# Recognition of Ureaplasma Prp by an Antibody Fv

The target is Prp, a ribosomal processing cysteine protease from *Ureaplasma diversum*. The site centres on an exposed strand, flanked by a helix and loops that include the basic C-terminal tail.

Target sequence: MIKIKAYKNALILNGHANFSAYGTDIVCAGVSAIVIGALNWFDQTTTKIQIKDGNCFISVLETDLKQQAYIEQIRTQLLAMVANYGSYLDLETINEFYRKEH

Starting Fv: VH: EVQLVESGGGLVQPGGSLRLSCAASGFTVSDYEIHWVRQAPGKGLEWVAYISLREGEEYYADSVKGRFTISADTSKNTAYLQMNSLRAEDTAVYYCARNDDDPDSEGPDDLYFAYWGQGTLVTVSS VL: DIQMTQSPSSLSASVGDRVTITCRASQSVFFALAWYQQKPGKAPKLLIYSSSTLQSGVPSRFSGSRSGTDFTLTISSLQPEDFATYYCQQYLSVPLTFGQGTKVEIK

In silico complex, binder last:
């Protein structure tokens, strides 16, 4: 099960062991293609991206509406996959900005 | 002024143990990731481990997993690298390093190193 | 794991020369690439992060660029203080990995 949280300014994907390569699993391959294919859209000076233990975390500035629209476009594509693969893919839309816990 | 000072290096026999310290000043270790990066004599840089107290996470290079343990003591503002079952290939200068992120920024930390200590030499030899 | 391959392993150049060092990632790291300078007996010094962003206090003769998985560090006019070993490092994915280094020697 791949679990995705989509914030206004961030995307957090968990439960996929390898975002850097296509596997034989069609759902993992589809998710990776959508997310990885979009990474070059982002402004490299303000965007943060990290991959560890097969989890991916992307964030953009709260003040950057253009970059936030890219997050929304990724979310929309992933929702189409949820419609067809909902037993393998769960997406939660959170209409808030991501904040680090303190 | 941000400073990192390593200590605890020395000569140790294969199979022995050693604990390195990374004393931090000018910042609080709980706000940043502290990394260990090593360099064997005449060789390149190799990332070893990091700790994030804020995220409660520790990560290790495959070459040291199960033998090395990274930790930190916030009361002393110091990170540690416990090295067990040492091998000749662990001989290196060990640096501690810190990322450059603003602790108030949101999102994942960028894992490049703006701040480095001066290093401490570990020699593993019979 | 993402492997970083630097070339050349060493080079000799004269003061005033334009020097170019390349680093290739085994898979895409996007813009998550840093460059370091290391002089003998010293810790590495960060020069560039995010492929092309100059660290504060670094002379403007240093620059970085990206084309796909290929990254370039350029010194536009080599100075005597620039002889050193240079390393690239990817920080997209843990484990973090460095290139093998490029030694720059002044003729």
């Amino acid at each position: 099960m791949i679990k995705i949280k989509a914030y206004k300014n961030a995307l957090i994907l968990n439960g996929h062991a390898n975002f850097s390569a296509y596997g034989t699993d069609i759902v993992c391959a589809g998710v990776s293609a959508i997310v990885i294919g979009a990474l070059n859209w982002f402004d490299q000076t303000t965007t943060k991206i990290q991959i560890k233990d097969g989890n991916c975390f992307i964030s953009v500035l709260e003040t950057d509406l253009k970059q936030q629209a890219y997050i929304e476009q990724i979310r929309t594509q992933l929702l189409a996959m949820v419609a067809n693969y909902g037993s393998y893919l769960d997406l939660e839309t959170i209409n808030e900005f991501y904040r680090k816990e303190h | 002024e941000v400073q990192l000072v390593e200590s605890g290096g020395g000569l140790v026999q294969p199979g022995g143990s050693l604990r390195l310290s990374c004393a931090a000043s000018g910042f609080t270790v709980s706000d940043y990731e502290i990394h260990w990066v090593r360099q064997a004599p005449g060789k390149g840089l190799e990332w070893v481990a990091y700790i994030s107290l804020r995220e409660g996470e520790e990560y290790y290079a495959d070459s040291v997993k199960g033998r090395f343990t990274i930790s930190a003591d916030t009361s002393k503002n110091t990170a540690y690298l416990q090295m067990n079952s040492l091998r000749a290939e662990d001989t290196a200068v060990y640096y501690c390093a810190r990322n450059d992120d603003d602790p108030d920024s949101e999102g994942p930390d960028d894992l490049y190193f703006a701040y480095w200590g001066q290093g401490t030499l570990v020699t593993v030899s019979s | 794991d993402i492997q970083m391959t630097q070339s050349p392993s060493s080079l000799s150049a004269s003061v005033g020369d334009r020097v170019t060092i390349t680093c290739r990632a085994s898979q895409s790291v996007f813009f998550a690439l840093a460059w370091y300078q290391q002089k003998p007996g010293k810790a590495p010094k960060l020069l560039i992060y995010s492929s092309s962003t100059l660290q504060s206090g670094v002379p403007s003769r240093f620059s970085g660029s990206r084309s796909g998985t290929d990254f370039t560090l350029t010194i536009s006019s080599l100075q005597p203080e620039d002889f050193a070993t240079y390393y690239c490092q990817q920080y997209l994915s843990v484990p973090l990995t460095f290139g093998q280094g490029t030694k720059v020697e002044i003729k």

Numbering runs sequentially along each chain, without an antibody scheme. All structures and binding outcomes here are computed, not measured.

At the outset, the third heavy-chain loop covers the target strand around K48 and Q50 and reaches K100 in the tail. The light chain pairs with the backbone of target I51 and extends toward L39 in the helix. Each step modifies the current lead, initially the starting Fv, and only improvements carry forward.

## 1. Heavy-chain P108I, light-chain L92F

Heavy-chain P108 rests on target K48, I49, Q50 and F57, and light-chain L92 on I49 and I51. With both substitutions included, the binder is predicted to underperform the current lead. The new side chains reach target Y98 and L39, respectively, but two hydrogen bonds to K100 and one to D53 disappear, probably outweighing the added packing.

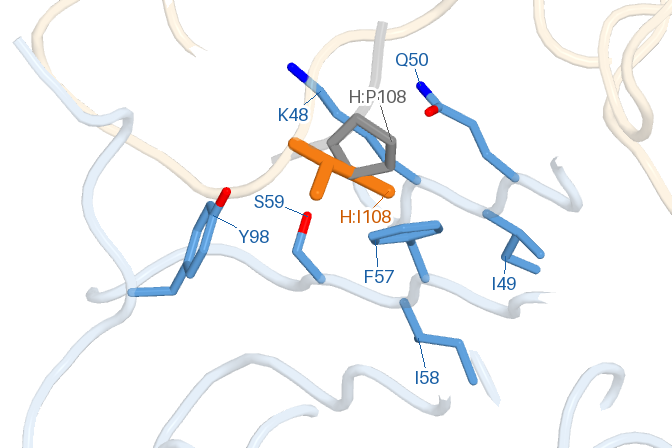
Heavy-chain P108I (old side chain gray, new orange) beside target K48, F57 and Y98 (blue). Dashes in these pictures mark polar contacts in a single prediction; the text goes by what most predictions agree on, which may be fewer bonds.

## 2. Heavy-chain E57W, light-chain S52L

Heavy-chain E57 forms a salt bridge with target K52, while light-chain S52 hydrogen-bonds to target Q44. The predicted effect on binding is unfavorable. Tryptophan finds no stable partner and leucine merely leans on Q44, suggesting poor compensation for two polar interactions.

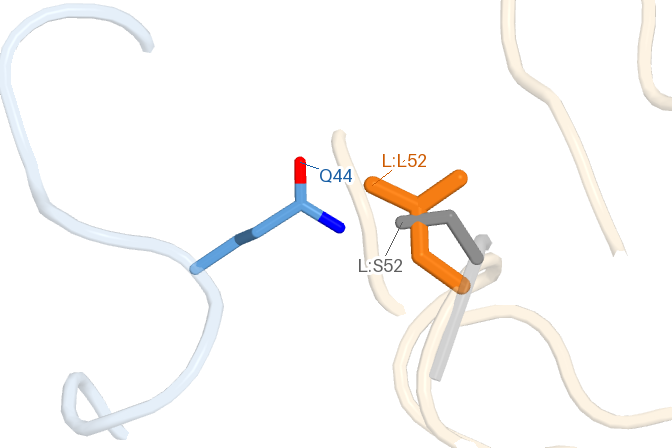
Light-chain S52L beside target Q44.

## 3. Heavy-chain G107T/P108A, light-chain F30L

The backbone of heavy-chain G107 bonds to target K100, the adjoining proline covers the strand, and light-chain F30 touches target I36, L39 and N40. Predicted binding falls sharply. The complex cannot be modelled reliably, so contacts offer no explanation, although replacing glycine and proline together could disrupt the loop's shape.

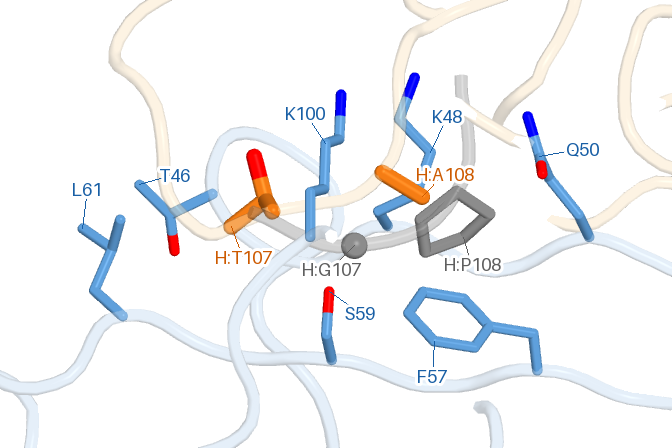
Heavy-chain G107T/P108A with target K48, F57 and K100.

## 4. Heavy-chain E57P/Y59S, light-chain L92P

Heavy-chain E57 and Y59 together engage target K52 and D53, while light-chain L92 lies against I49 and I51. Versus the current lead, the variant is expected to bind about equally well. Those side-chain contacts largely vanish, but light-chain P92 keeps the backbone bond to I51. A new salt bridge from heavy-chain E55 to target K100 may offset the losses.

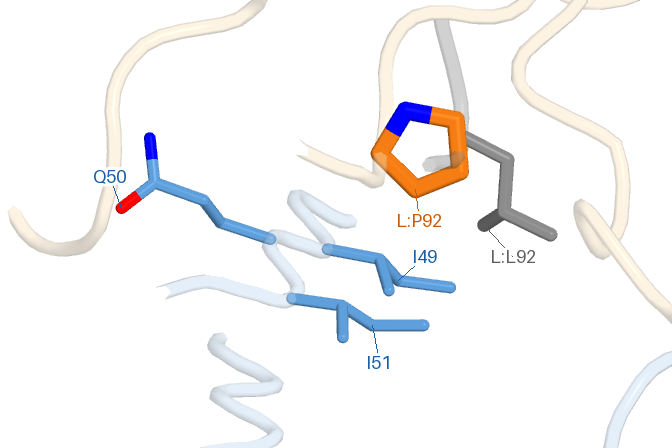
Light-chain L92P beside target I49, Q50 and I51.

## 5. Heavy-chain Y59Q, light-chain S52G

Heavy-chain Y59 covers target K52 and hydrogen-bonds to D53, and light-chain S52 bonds to target Q44. The calculations predict weaker binding. Glutamine retains the D53 bond without the ring's packing, and glycine only grazes Q44. Light-chain V94 also loses its backbone bond to target I51, which may contribute.

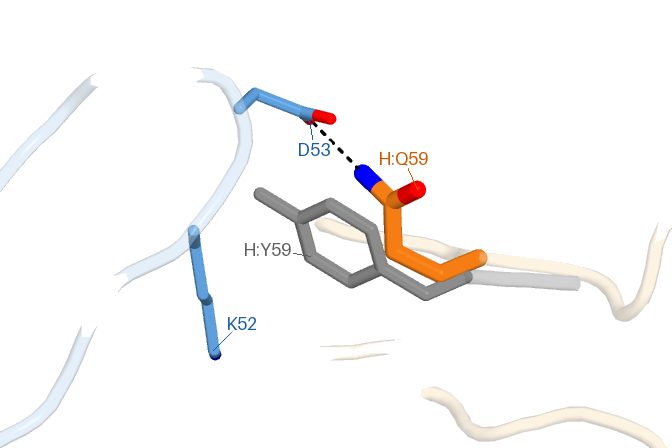
Heavy-chain Y59Q beside target K52 and D53.

## 6. Heavy-chain G107W/D110E, light-chain F30Y

Heavy-chain G107 and D110 contact target K100 and K48, respectively, and light-chain F30 meets the helix. With these substitutions, the binder is predicted to fall far behind the current lead. No trustworthy binding geometry emerges. Tryptophan may be too bulky for the glycine's position, but this step and step 3 both alter F30 too, leaving the cause unresolved.

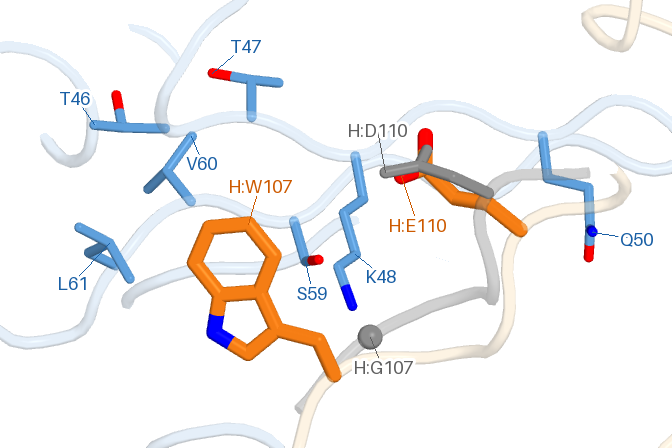
Heavy-chain G107W/D110E with target K48, S59 and L61.

## 7. Heavy-chain R54K, light-chain V94L

Heavy-chain R54 sits near the like charge of target K100, while light-chain V94 pairs with the I51 backbone and touches K52. The modelled effect on binding is unfavorable. Lysine leaves the two positive charges close together, and leucine keeps the K52 contact but loses the backbone bond, a plausible cost.

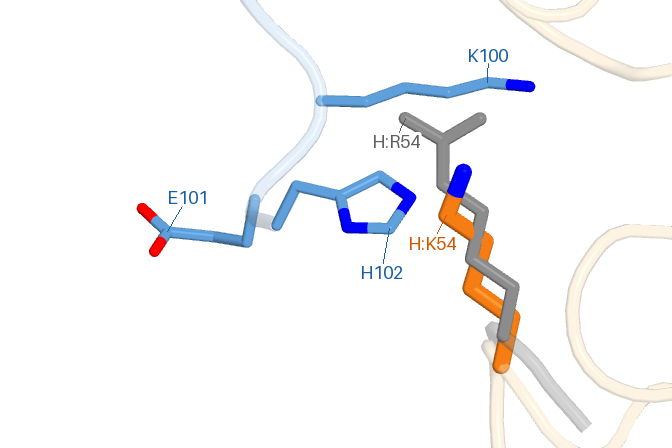
Heavy-chain R54K near target K100, E101 and H102.

## 8. Heavy-chain E106M, light-chain V94I

Heavy-chain E106 lies against target R99 and hydrogen-bonds to the K100 backbone. Light-chain V94 contacts target I51 and K52. Computed binding decreases. Isoleucine preserves the valine's contacts, whereas methionine touches target E62 and R99 but loses the K100 bond. That loss may matter, as may the separation of heavy-chain P108 from target I49.

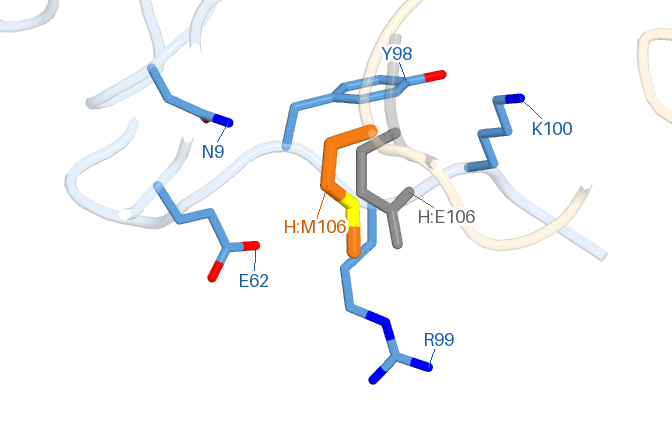
Heavy-chain E106M beside target E62, R99 and K100.

## 9. Heavy-chain E106D, light-chain F30V

Heavy-chain E106 holds the target's tail at R99 and K100, and light-chain F30 spreads across the helix. Versus the current lead, this pair is predicted to bind better, and it carries forward. Aspartate keeps the K100 backbone bond and now also nestles against that residue, while valine touches only target L39. The shorter acid may fit the basic tail more closely, though neither substitution is tested alone.

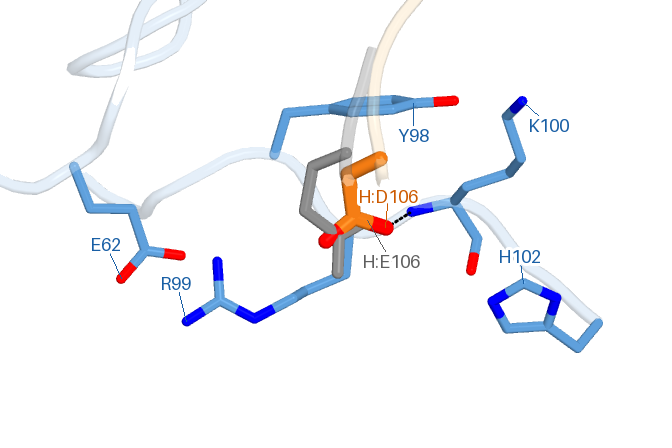
Heavy-chain E106D beside target Y98, R99 and K100.

## 10. Heavy-chain P108I/D109P, light-chain F31W

Heavy-chain P108 covers the strand, and its neighbour D109 bonds to target Q50 and forms a salt bridge with K100. Light-chain F31 touches target D43, Q44, T47 and I49. Predicted binding is essentially unchanged. Tryptophan bonds to the T47 backbone, and isoleucine's backbone to target K48 and S59. Losses that include the salt bridge and the bond from heavy-chain D106 to K100 may cancel these gains.

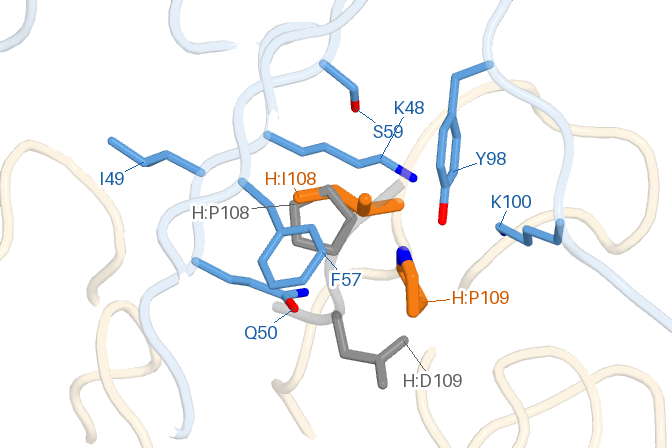
Heavy-chain P108I/D109P beside target K48, Q50 and K100.

## 11. Heavy-chain D104Y/D106R/P108E

In the heavy chain, D104 brushes target H102, D106 holds target R99 and K100, and P108 covers the strand. The calculations predict much weaker binding. Tyrosine and arginine settle near target T46 and L61, with arginine close to the positive K48, and glutamate pairs with target K52. Despite new salt bridges, the loop loses the one from heavy-chain D101 to K48. Charge repulsion and the lost grip on the tail are plausible causes.

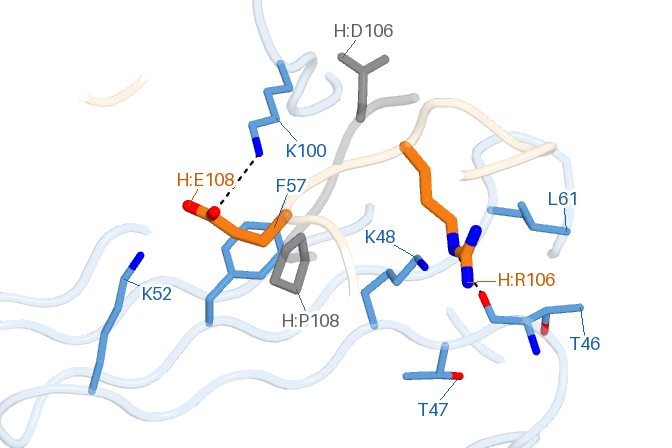
Heavy-chain D106R/P108E with target T46, K48, K52 and L61.

## 12. Heavy-chain D109P, light-chain F31W/A32N

Heavy-chain D109 engages target Q50 and K100. Light-chain F31 lies among target D43, Q44, T47 and I49, while its neighbour A32 has no consistent partner. With all three substitutions, the binder is predicted to outbind the current lead, and replaces it. Tryptophan reaches target F42, asparagine hydrogen-bonds to the I49 backbone, and proline only skims Q50. Since step 10 shares D109P and F31W, the difference presumably lies in adding the asparagine, keeping heavy-chain P108, or both.

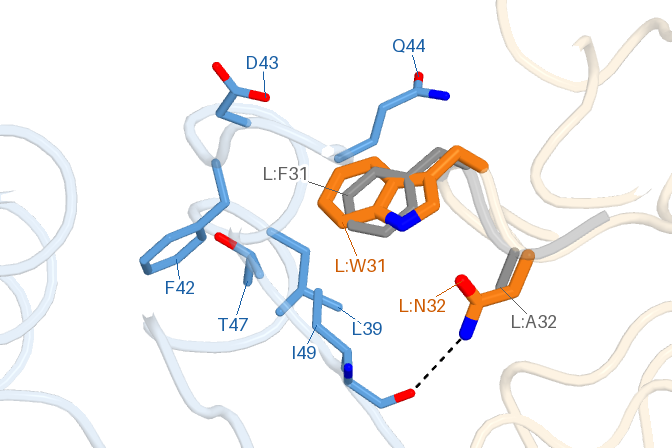
Light-chain F31W/A32N beside target F42, Q44, T47 and I49.

## 13. Heavy-chain P108I, light-chain S51A/S93A

Heavy-chain P108 covers the strand, light-chain S93 touches target I51, and light-chain S51 makes no lasting contact. The expected effect on binding is unfavorable. Isoleucine adds a backbone bond to target S59, but both alanines make only marginal contact. Heavy-chain D106 loses target Y98, R99 and its K100 bond, again suggesting a loosened hold on the tail.

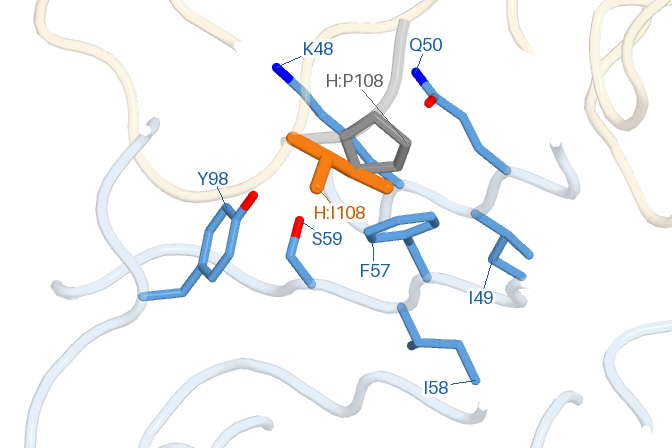
Heavy-chain P108I beside target F57, S59 and Y98.

## 14. Heavy-chain S105V/P108I, light-chain S28D

Heavy-chain S105 bonds to target K48 and K100, the proline rests on the strand, and light-chain S28 lacks a regular partner. Modelled binding shows no clear change. Valine gives up the serine's bonds, and heavy-chain D106 loses its K100 bond. A new salt bridge from D106 to target R99 and a hydrogen bond from light-chain D28 to target N40 may help compensate.

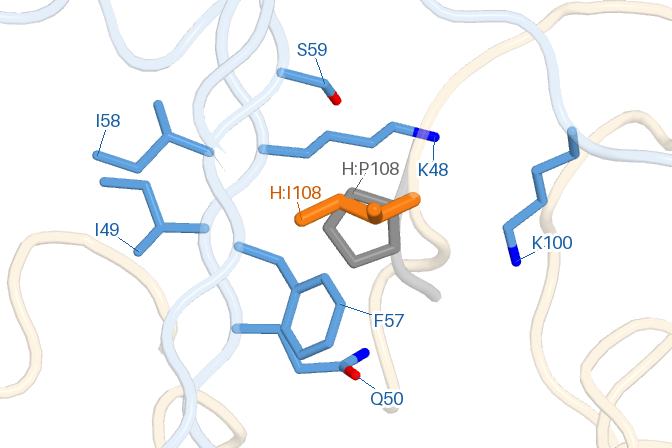
Heavy-chain P108I beside target K48, S59 and K100.

## 15. Heavy-chain G107L, light-chain S93A

Heavy-chain G107 bonds through its backbone to target K100, and light-chain S93 touches target I51. Versus the current lead, the variant is predicted to bind worse. Alanine keeps the I51 contact, but leucine settles on target K48, S59, V60 and L61. Both heavy-chain 106 and 107 lose their K100 bonds, suggesting that the added side chain draws the loop off the tail.

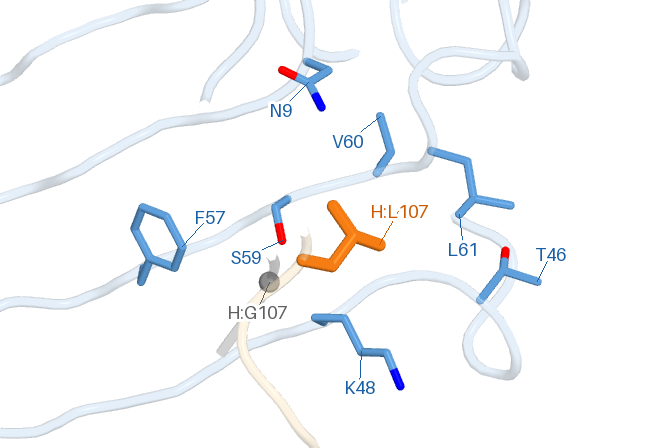
Heavy-chain G107L beside target K48, S59, V60 and L61.

## 16. Heavy-chain P108I, light-chain V30F/N32V

Heavy-chain P108 covers the strand, light-chain V30 touches target L39, and light-chain N32 bonds to the target's I49 backbone. The calculations predict about the same binding. Isoleucine reaches target Y98 and phenylalanine regains I36, perhaps balancing the lost hydrogen bonds to the I49 and K100 backbones.

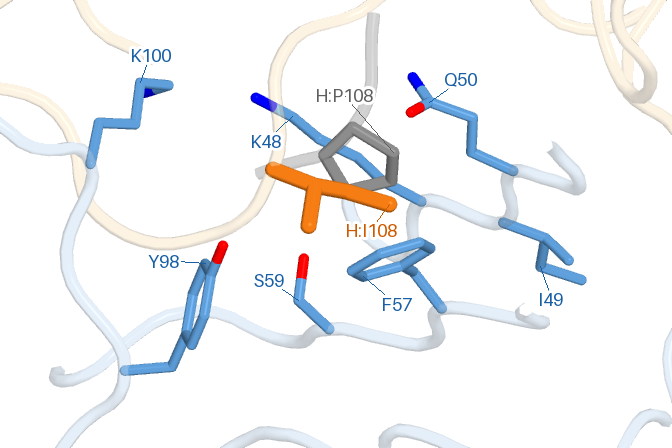
Heavy-chain P108I beside target I49, F57 and Y98.

## What the predictions favor

The best design comes from step 12 and carries heavy-chain E106D/D109P and light-chain F30V/F31W/A32N. It is predicted to bind better than the starting Fv, with moderate confidence in its modelled interface.

Final Fv: VH: EVQLVESGGGLVQPGGSLRLSCAASGFTVSDYEIHWVRQAPGKGLEWVAYISLREGEEYYADSVKGRFTISADTSKNTAYLQMNSLRAEDTAVYYCARNDDDPDSDGPPDLYFAYWGQGTLVTVSS VL: DIQMTQSPSSLSASVGDRVTITCRASQSVVWNLAWYQQKPGKAPKLLIYSSSTLQSGVPSRFSGSRSGTDFTLTISSLQPEDFATYYCQQYLSVPLTFGQGTKVEIK

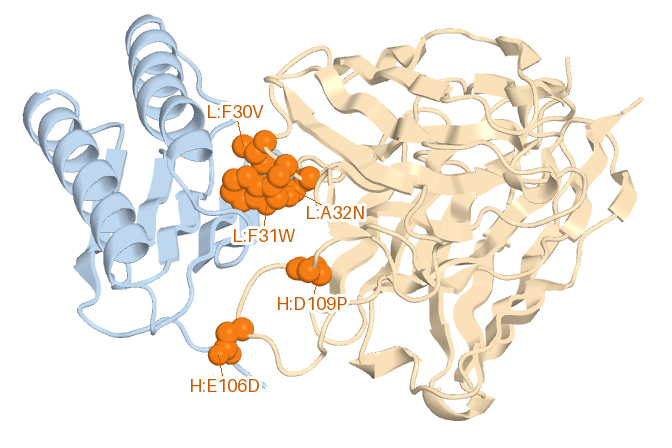
The final complex, with the target pale blue, the binder pale orange and side chains changed from the start as orange spheres.

The predictions favor a binder that holds the target's strand and tail together. In the light chain, this means backbone pairing from positions 92 and 94 to target I51, compact valine at 30 against L39, a large aromatic at 31 near F42, and a polar amide at 32 for the I49 backbone. In the heavy chain, acids at 57 and 101 meet target K52 and K48, a short acid at 106 and glycine at 107 hold K100, and proline at 108 covers the strand and F57.

The predictions disfavor designs that replace heavy-chain G107, put methionine or arginine at heavy-chain 106, or enlarge light-chain V94. Designs with heavy-chain P108I never improve on the lead and always lose the bond from position 106 to the target's K100 backbone. Because every step combines substitutions, these preferences for individual positions remain inferences.